User: What chemical problem does a binder face on the DUF4911 domain-containing protein from Humidesulfovibrio?

Expert: The site mixes arginines, acidic side chains and hydrophobic patches across strands, loops and helices. A binder must cover the greasy parts while finding partners for neighboring charges of both signs.

User: Here is the target: MRSVRMYVRLPRAQVALFRFLLEACEGLALFTSLGSDADGREVLCLRCAPGAEAELRAFLSRARGECGAEMLGCGERCAAPARR
And the starting antibody Fv: VH: QVQLQQSDAELVKPGASVKISCKASGYSITDHDMHWVKQKPEQGLEWIGYIWLKFGAIKYNEKFKGKATLTADKSSSTAYMQLNSLTSEDSAVYFCKMSGSEYWGQGTTLTVSS VL: DIVMTQSQKFMSTSLGNRVSVTCKASQNVFDDVAWFQQKPGQSPKTLIYSASTRHSGVPDRFTGSGSGTDFTLTINNVQSEDLAEYFCQQYVNAPYTFGGGTKLEIK

Backbone model:
Amino acid sequence: MRSVRMYVRLPRAQVALFRFLLEACEGLALFTSLGSDADGREVLCLRCAPGAEAELRAFLSRARGECGAEMLGCGERCAAPARR
Amino acid sequence: QVQLQQSDAELVKPGASVKISCKASGYSITDHDMHWVKQKPEQGLEWIGYIWLKFGAIKYNEKFKGKATLTADKSSSTAYMQLNSLTSEDSAVYFCKMSGSEYWGQGTTLTVSS
Amino acid sequence: DIVMTQSQKFMSTSLGNRVSVTCKASQNVFDDVAWFQQKPGQSPKTLIYSASTRHSGVPDRFTGSGSGTDFTLTINNVQSEDLAEYFCQQYVNAPYTFGGGTKLEIK
């Protein structure tokens, strides 16, 4: 079963807080830093199980306010084919 | 030399559409997000949106959803902004700006006149 | 939307002086603020990003400071070529709003 990928951009100084908040959600997603963008923001790749996509999106909505997290791209079509 | 080259000024009638181009030289348009900005005299700068091909990311200011459509072509290294259903309120100078670049595009003046 | 406020629309100074252009955000924007310079008849150019990082090629007499909600662009030893309008922009949350601009005049 393929994992879901989401790309997120946030202030570099907020990456530690973002990690802390994500880890509090026990097993929701893993992230890998892809480095900084040209304007000094950090880009992350998040991976979760297909069944966790809705929960991950809810987490990211909260992280927008708490960490300045912005989801890159439209909700990527990594979910199961049942989506239209 | 200018690294972002925009298409020429446009004079169009209300109701028409226009497509403004922004060609990037010396940079890969896939590796950086390309932003579009509107400037009217005495009204300052308004962010329209960005496109970032690397992540398939397109983001719009809600004010411009339905008005503006952002696309880009990797092979020609060119970003595009289409503006639809033009009115006099759309008359402005439009800039492209790539993340990380010091200089913006030179601007494309759009005049919508009956 | 995050409102970026530049309270001074116009500032006047003399060559060699120090001026500060301020910008206040309506909510926390961390360090994701840029400063732009637009000379009459020209497109803007980027001076500062990440609140305090000078873009390459920008003279060190331009400095950016602040974080959170209060930001300042300081121009030391003002030169005649600094006649321009200066804008701040936050880029933490879309829409990436600009301040209203501050026009610097040189006596």

Expert: Every verdict on binding comes from a computed assessment of a modelled structure, not a measurement. Numbering is sequential along each chain, and residues not marked heavy or light are the target's. The baseline is the best design so far.

User: What does heavy G56D/E102R do? The glycine grazes G73, and the glutamate has no lasting contact.

Expert: It scores above the start and becomes the baseline. Neither position gains a contact, though light A94 and light Y96 engage E70 more. The cause is unclear.

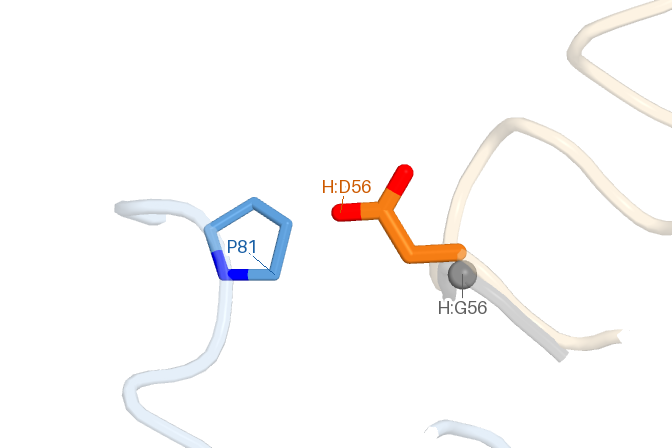
Heavy G56D near P81, with the old side chain gray, the new one orange and target residues blue. Each close-up shows one of several predicted models, with close polar atoms joined by dashes; only those that persist from model to model count as bonds in the text.

User: Heavy W52 rests on R9 and L72, and light D32 on P11 and R41. What about heavy W52H/light D32I?

Expert: It ranks far lower, with no reliable pose. A smaller ring or the loss of an acid beside R41 could be responsible.

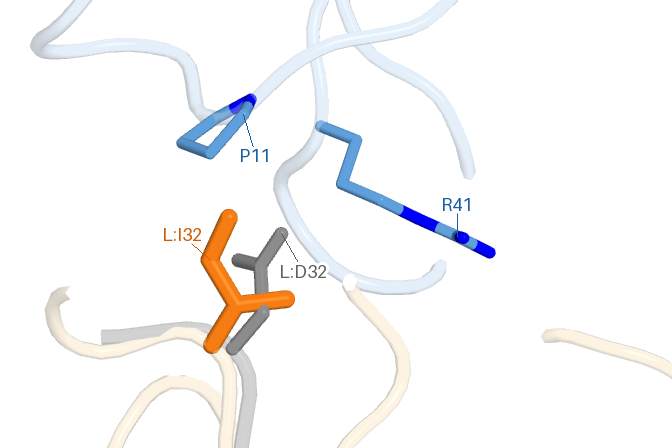
Light D32I by P11 and R41, overlaid on the baseline pose.

User: And light F30D/A94T? The phenylalanine covers P11, Q14, C67 and G68; the alanine's backbone hydrogen-bonds to R64 and E70.

Expert: The pair is predicted to be neutral, so the baseline stays. The aspartate leaves C67 and G68 but hydrogen-bonds to Q14, and the threonine's hydroxyl reaches R64 and E70. Polar bonds may offset lost packing.

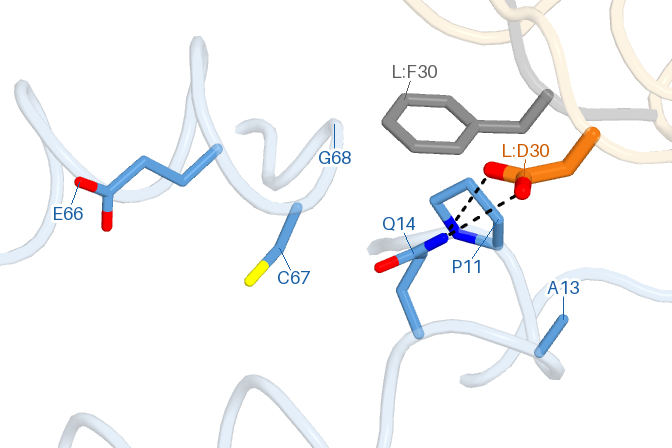
Light F30D among P11, Q14, C67 and G68.

User: How does heavy W52Y/light A94S compare, at those same R9/L72 and R64/E70 contacts?

Expert: It scores level with the baseline and is not kept. Tyrosine still lies against R9 and L72, suggesting that another large aromatic can serve. Serine adds a hydrogen bond to E70, while light Y96 loses one to R41.

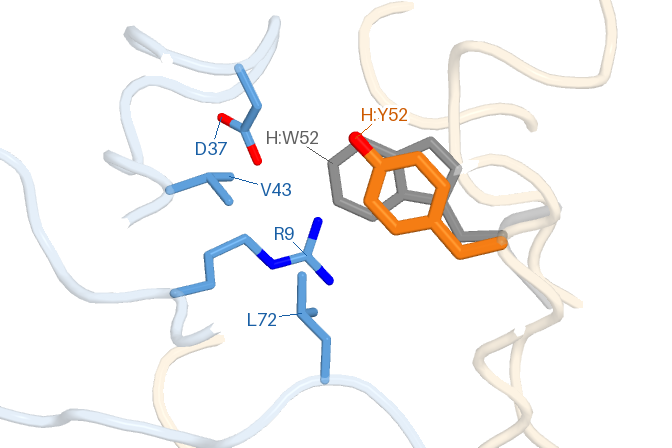
Heavy W52Y with R9, D37, V43 and L72.

User: Heavy H32 brushes A38, and light Y49 leans on D39. What happens with heavy H32L/light Y49R?

Expert: Predicted affinity decreases. Contacts hardly change, so they leave the drop unexplained; the arginine touches D39 without forming a salt bridge.

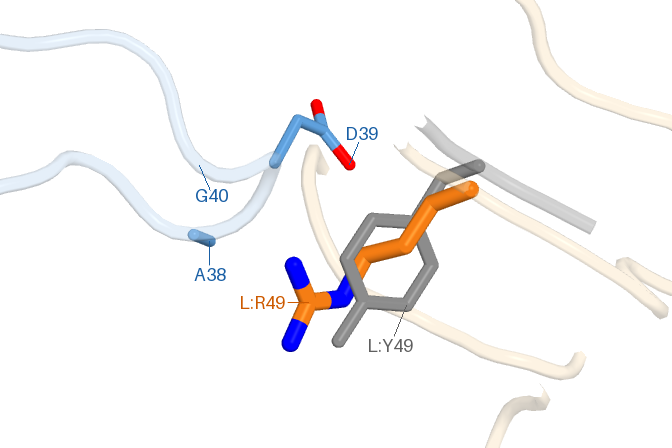
Light Y49R beside A38, D39 and G40.

User: What of heavy W52Q/light F30V, replacing the rings on R9/L72 and on the P11 patch?

Expert: It underperforms badly in silico, and no dependable pose emerges. Removing two broad packing surfaces at once may cost too much.

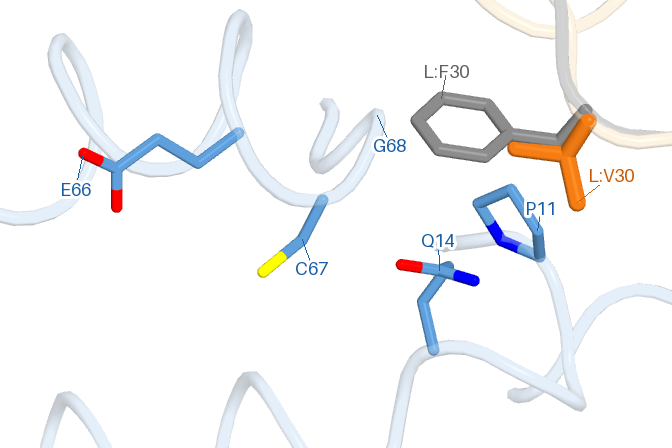
Light F30V near P11, Q14 and C67, overlaid on the baseline pose.

User: Light D32 lies against P11 and R41, and light N93 against R64. How does light D32L/N93Q fare?

Expert: It scores far below the baseline, without a trustworthy pose. Both variants with a hydrophobe at light 32 drop sharply, hinting that R41 prefers a polar neighbor, though neither isolates that mutation.

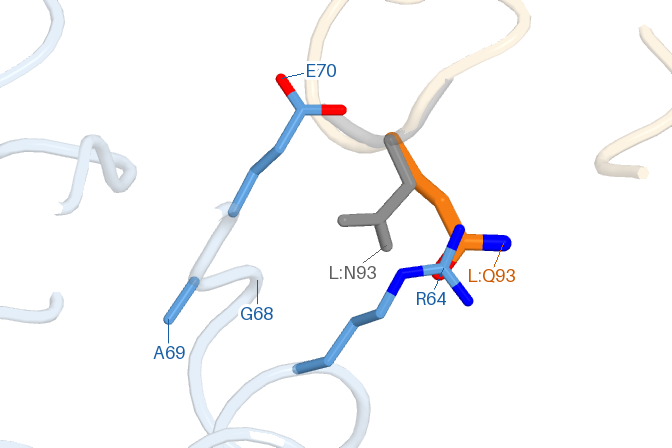
Light N93Q near R64 and E70, overlaid on the baseline pose.

User: And heavy A57S/light Y91H? The alanine touches L72; the tyrosine packs and hydrogen-bonds with D39 and R41.

Expert: Its rank is about unchanged, so it is set aside. Histidine keeps R41 but releases D39, while serine adds a hydrogen bond to the G73 backbone, perhaps compensating.

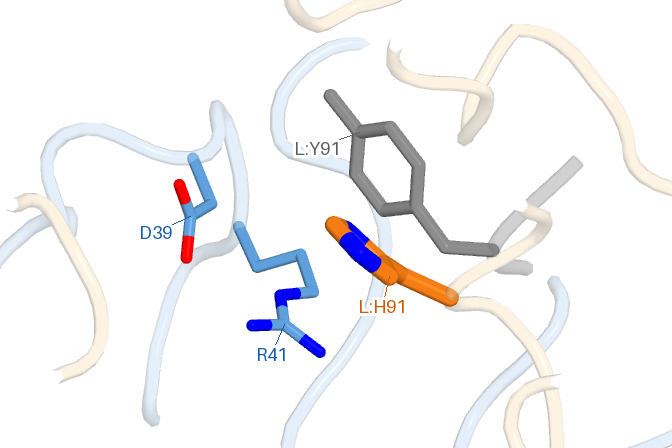
Light Y91H with D39 and R41.

User: Light Y96 hydrogen-bonds to R41 and E70. What if it changes along with light Y91, in light Y91T/Y96K?

Expert: Predicted affinity holds steady, and the baseline stands. Threonine keeps only the backbone bond to R41. Lysine forms a salt bridge with E70 but sits near R9 and R41, so attraction and repulsion may cancel.

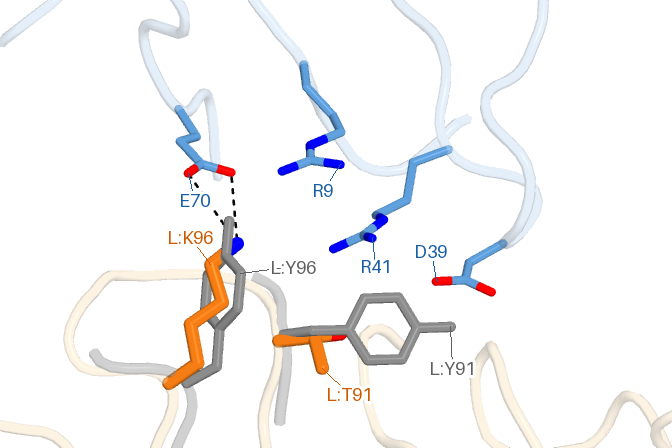
Light Y91T/Y96K among R9, D39, R41 and E70.

User: What about light Y49P/Y96L, replacing tyrosines that contact D39 and R41/E70, respectively?

Expert: This is predicted to be strongly deleterious, and the pose is uncertain. Leucine cannot hydrogen-bond to E70, and proline may distort the framework.

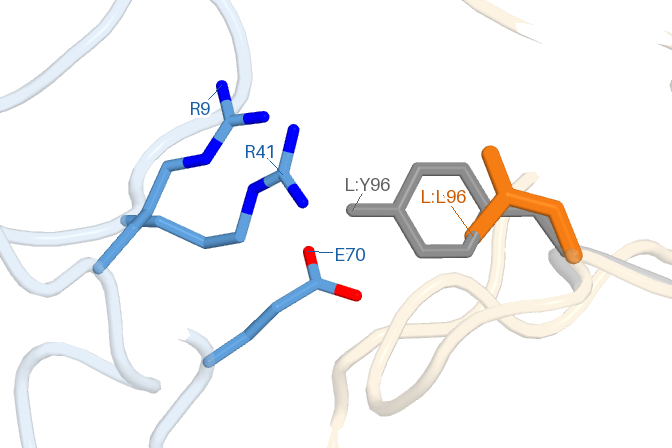
Light Y96L by R9, R41 and E70, overlaid on the baseline pose.

User: Heavy S99 hydrogen-bonds to D39. How does heavy W52L/S99H do, which also changes the ring on R9 and L72?

Expert: It ranks much lower. Leucine scarcely reaches R9 and L72, while histidine presses on D37 and A38 instead of bonding to D39. The lost packing fits a need for a large aromatic at heavy 52, although the histidine may contribute.

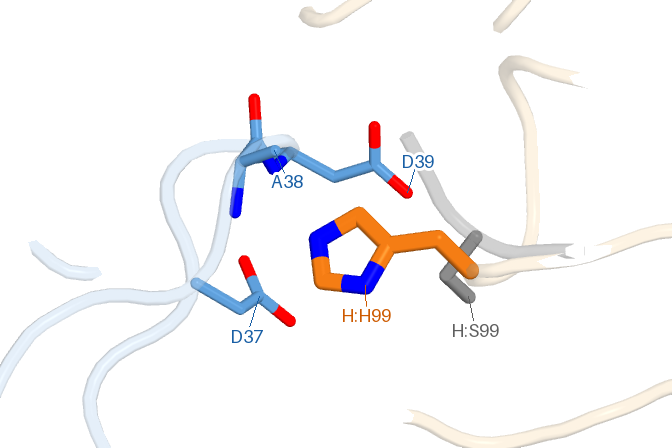
Heavy S99H against D37, A38 and D39.

User: And light Y91Q/Y96G, at the tyrosines spanning D39, R41 and E70?

Expert: Predicted affinity decreases steeply. Glutamine retains just the backbone bond to R41, and glycine makes no stable contact. Since threonine at light 91 has equally few contacts in a neutral variant, the emptied light 96 is the likelier cause.

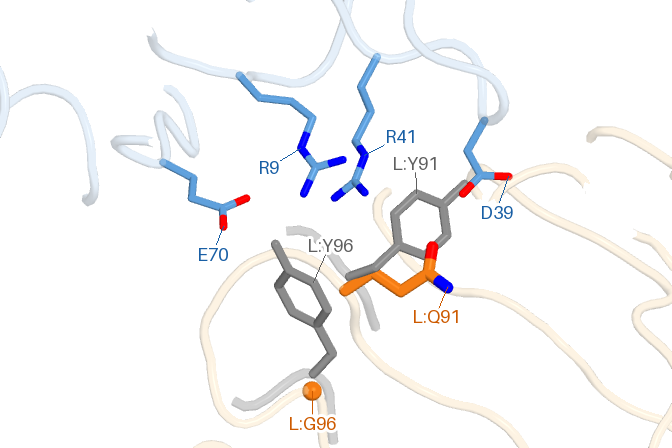
Light Y91Q/Y96G among R9, D39, R41 and E70.

User: Heavy D56 skims G73, and the heavy G100 backbone bonds to D39. What does heavy D56E/G100R give?

Expert: It underperforms in silico, despite new salt bridges from glutamate to R77 and from arginine to D37 and D39. The arginine also crowds R9 and R41, where bulk and like charge may outweigh those gains.

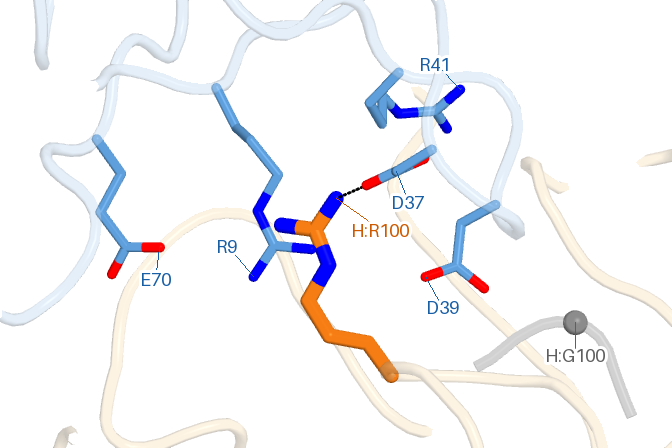
Heavy G100R among R9, D37, D39 and R41, with the baseline binder overlaid on the new pose.

User: What about heavy H32Y/S99G, changing the slight contact with A38 and the hydrogen bond to D39?

Expert: It outperforms the baseline in silico and replaces it. Tyrosine packs against D37 and A38, heavy W52 reaches D37, and heavy K59 forms a salt bridge with E70. Glycine gives up the D39 bond but may let the target loop settle closer. Neither mutation can claim the gain alone.

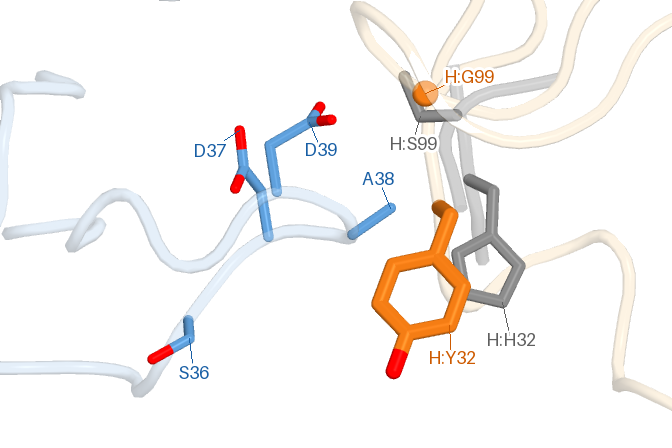
Heavy H32Y/S99G along S36, D37, A38 and D39.

User: Heavy I58 just meets G73, and light F30 still covers its patch. How does heavy I58L/light F30I rank?

Expert: Lower. The leucine has no persistent contact, and the isoleucine holds P11 and Q14 but loses C67 and G68. Unlike aspartate there, it offers no hydrogen bond in return, which may matter.

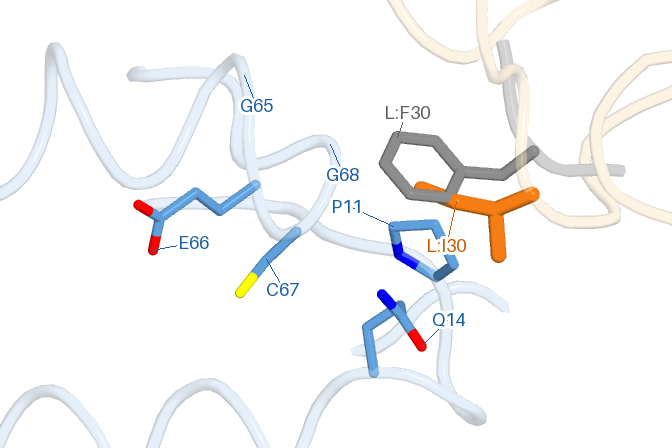
Light F30I with P11, Q14, C67 and G68.

User: And light V33L/A94S? The valine has no steady contact, and the alanine's backbone bonds to R64 and E70.

Expert: The pair is predicted to be beneficial and becomes the baseline. Serine adds a hydrogen bond to E70, while leucine stays off the target. The same serine appears in a neutral variant, so the gain may depend on context or on leucine shaping its loop.

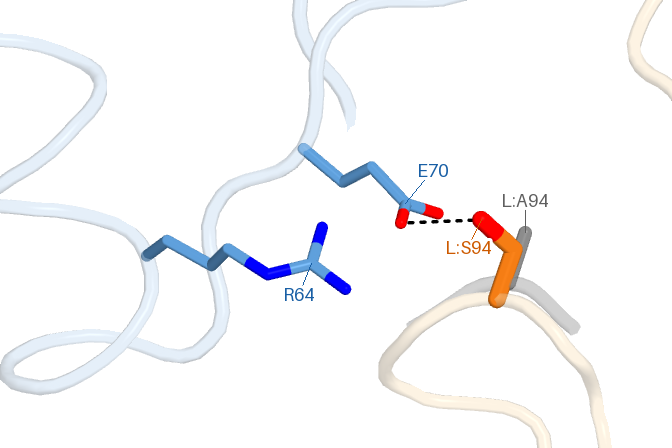
Light A94S with R64 and E70.

User: Heavy R102 now touches A38 and bonds to its backbone. What of heavy R102I/light F30L, which also alters the ring over P11?

Expert: It scores well below the baseline, a large drop. Isoleucine loses A38, leucine keeps only C67, and heavy S101 loses a bond to D39. Weakening two separate patches probably explains it.

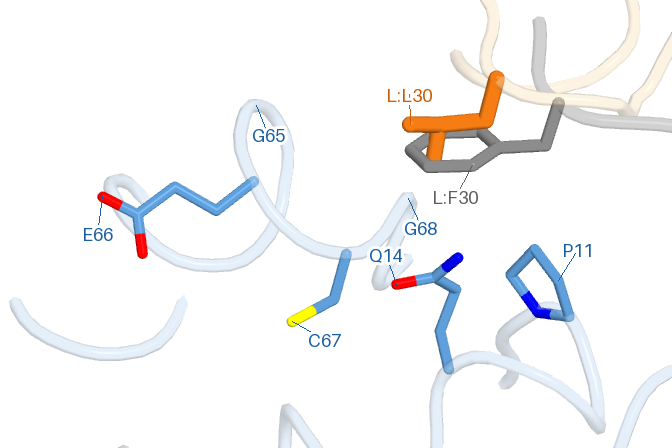
Light F30L near P11, Q14, C67 and G68.

User: Heavy G100 and heavy S101 both hydrogen-bond to D39. How does heavy G100H/S101K do?

Expert: It is predicted to be highly deleterious. Both keep backbone bonds and pack against D39, but light S50 and light Y91 lose contacts with it. The added bulk plausibly displaces them.

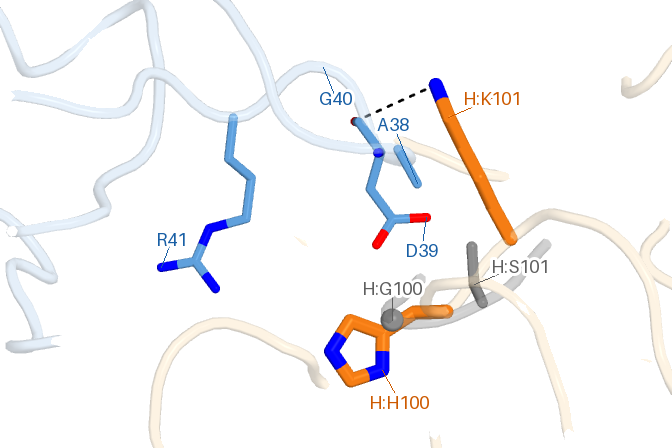
Heavy G100H/S101K beside A38, D39, G40 and R41.

User: Which design is best overall?

Expert: The one carrying heavy H32Y/G56D/S99G/E102R and light V33L/A94S, which ranks far higher than the start and has a confidently predicted interface.
Its sequence is: VH: QVQLQQSDAELVKPGASVKISCKASGYSITDYDMHWVKQKPEQGLEWIGYIWLKFDAIKYNEKFKGKATLTADKSSSTAYMQLNSLTSEDSAVYFCKMGGSRYWGQGTTLTVSS VL: DIVMTQSQKFMSTSLGNRVSVTCKASQNVFDDLAWFQQKPGQSPKTLIYSASTRHSGVPDRFTGSGSGTDFTLTINNVQSEDLAEYFCQQYVNSPYTFGGGTKLEIK

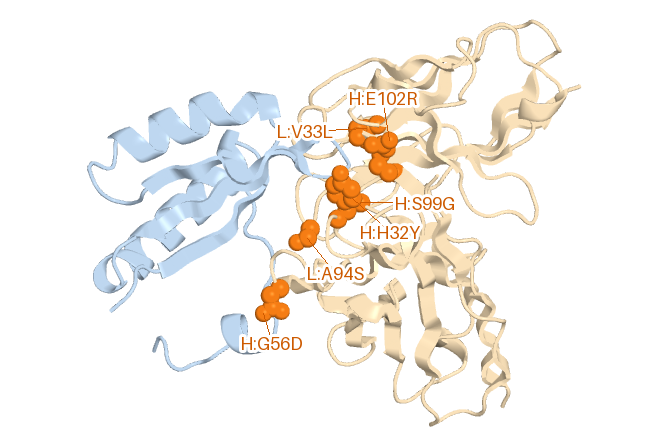
The final complex, with the target pale blue, the binder pale orange and side chains differing from the start as orange spheres.

User: So what does this target want from a binder?

Expert: The predictions favor aromatic cover: tryptophan or tyrosine at heavy 52 over R9 and L72, and phenylalanine at light 30 over P11, with aspartate tolerated there. Heavy F55, never varied, covers Y7, L34, V43 and L72.

Charged residues are met by polar partners: heavy D33 for R9, heavy D56 for R77, light D32 beside R41, and heavy K59, light S94 and light Y96 for E70. The D37 to D39 loop appears to suit small residues at heavy 99 to 101, flanked by heavy Y32 and heavy R102. Light 91 is more forgiving.

Because mutations come in pairs, individual blame is tentative. Still, the predictions argue against bulk at heavy 99 to 101, smaller side chains than tyrosine at heavy 52, aliphatic residues at light 30 or 32, and a light 96 that cannot bond to E70.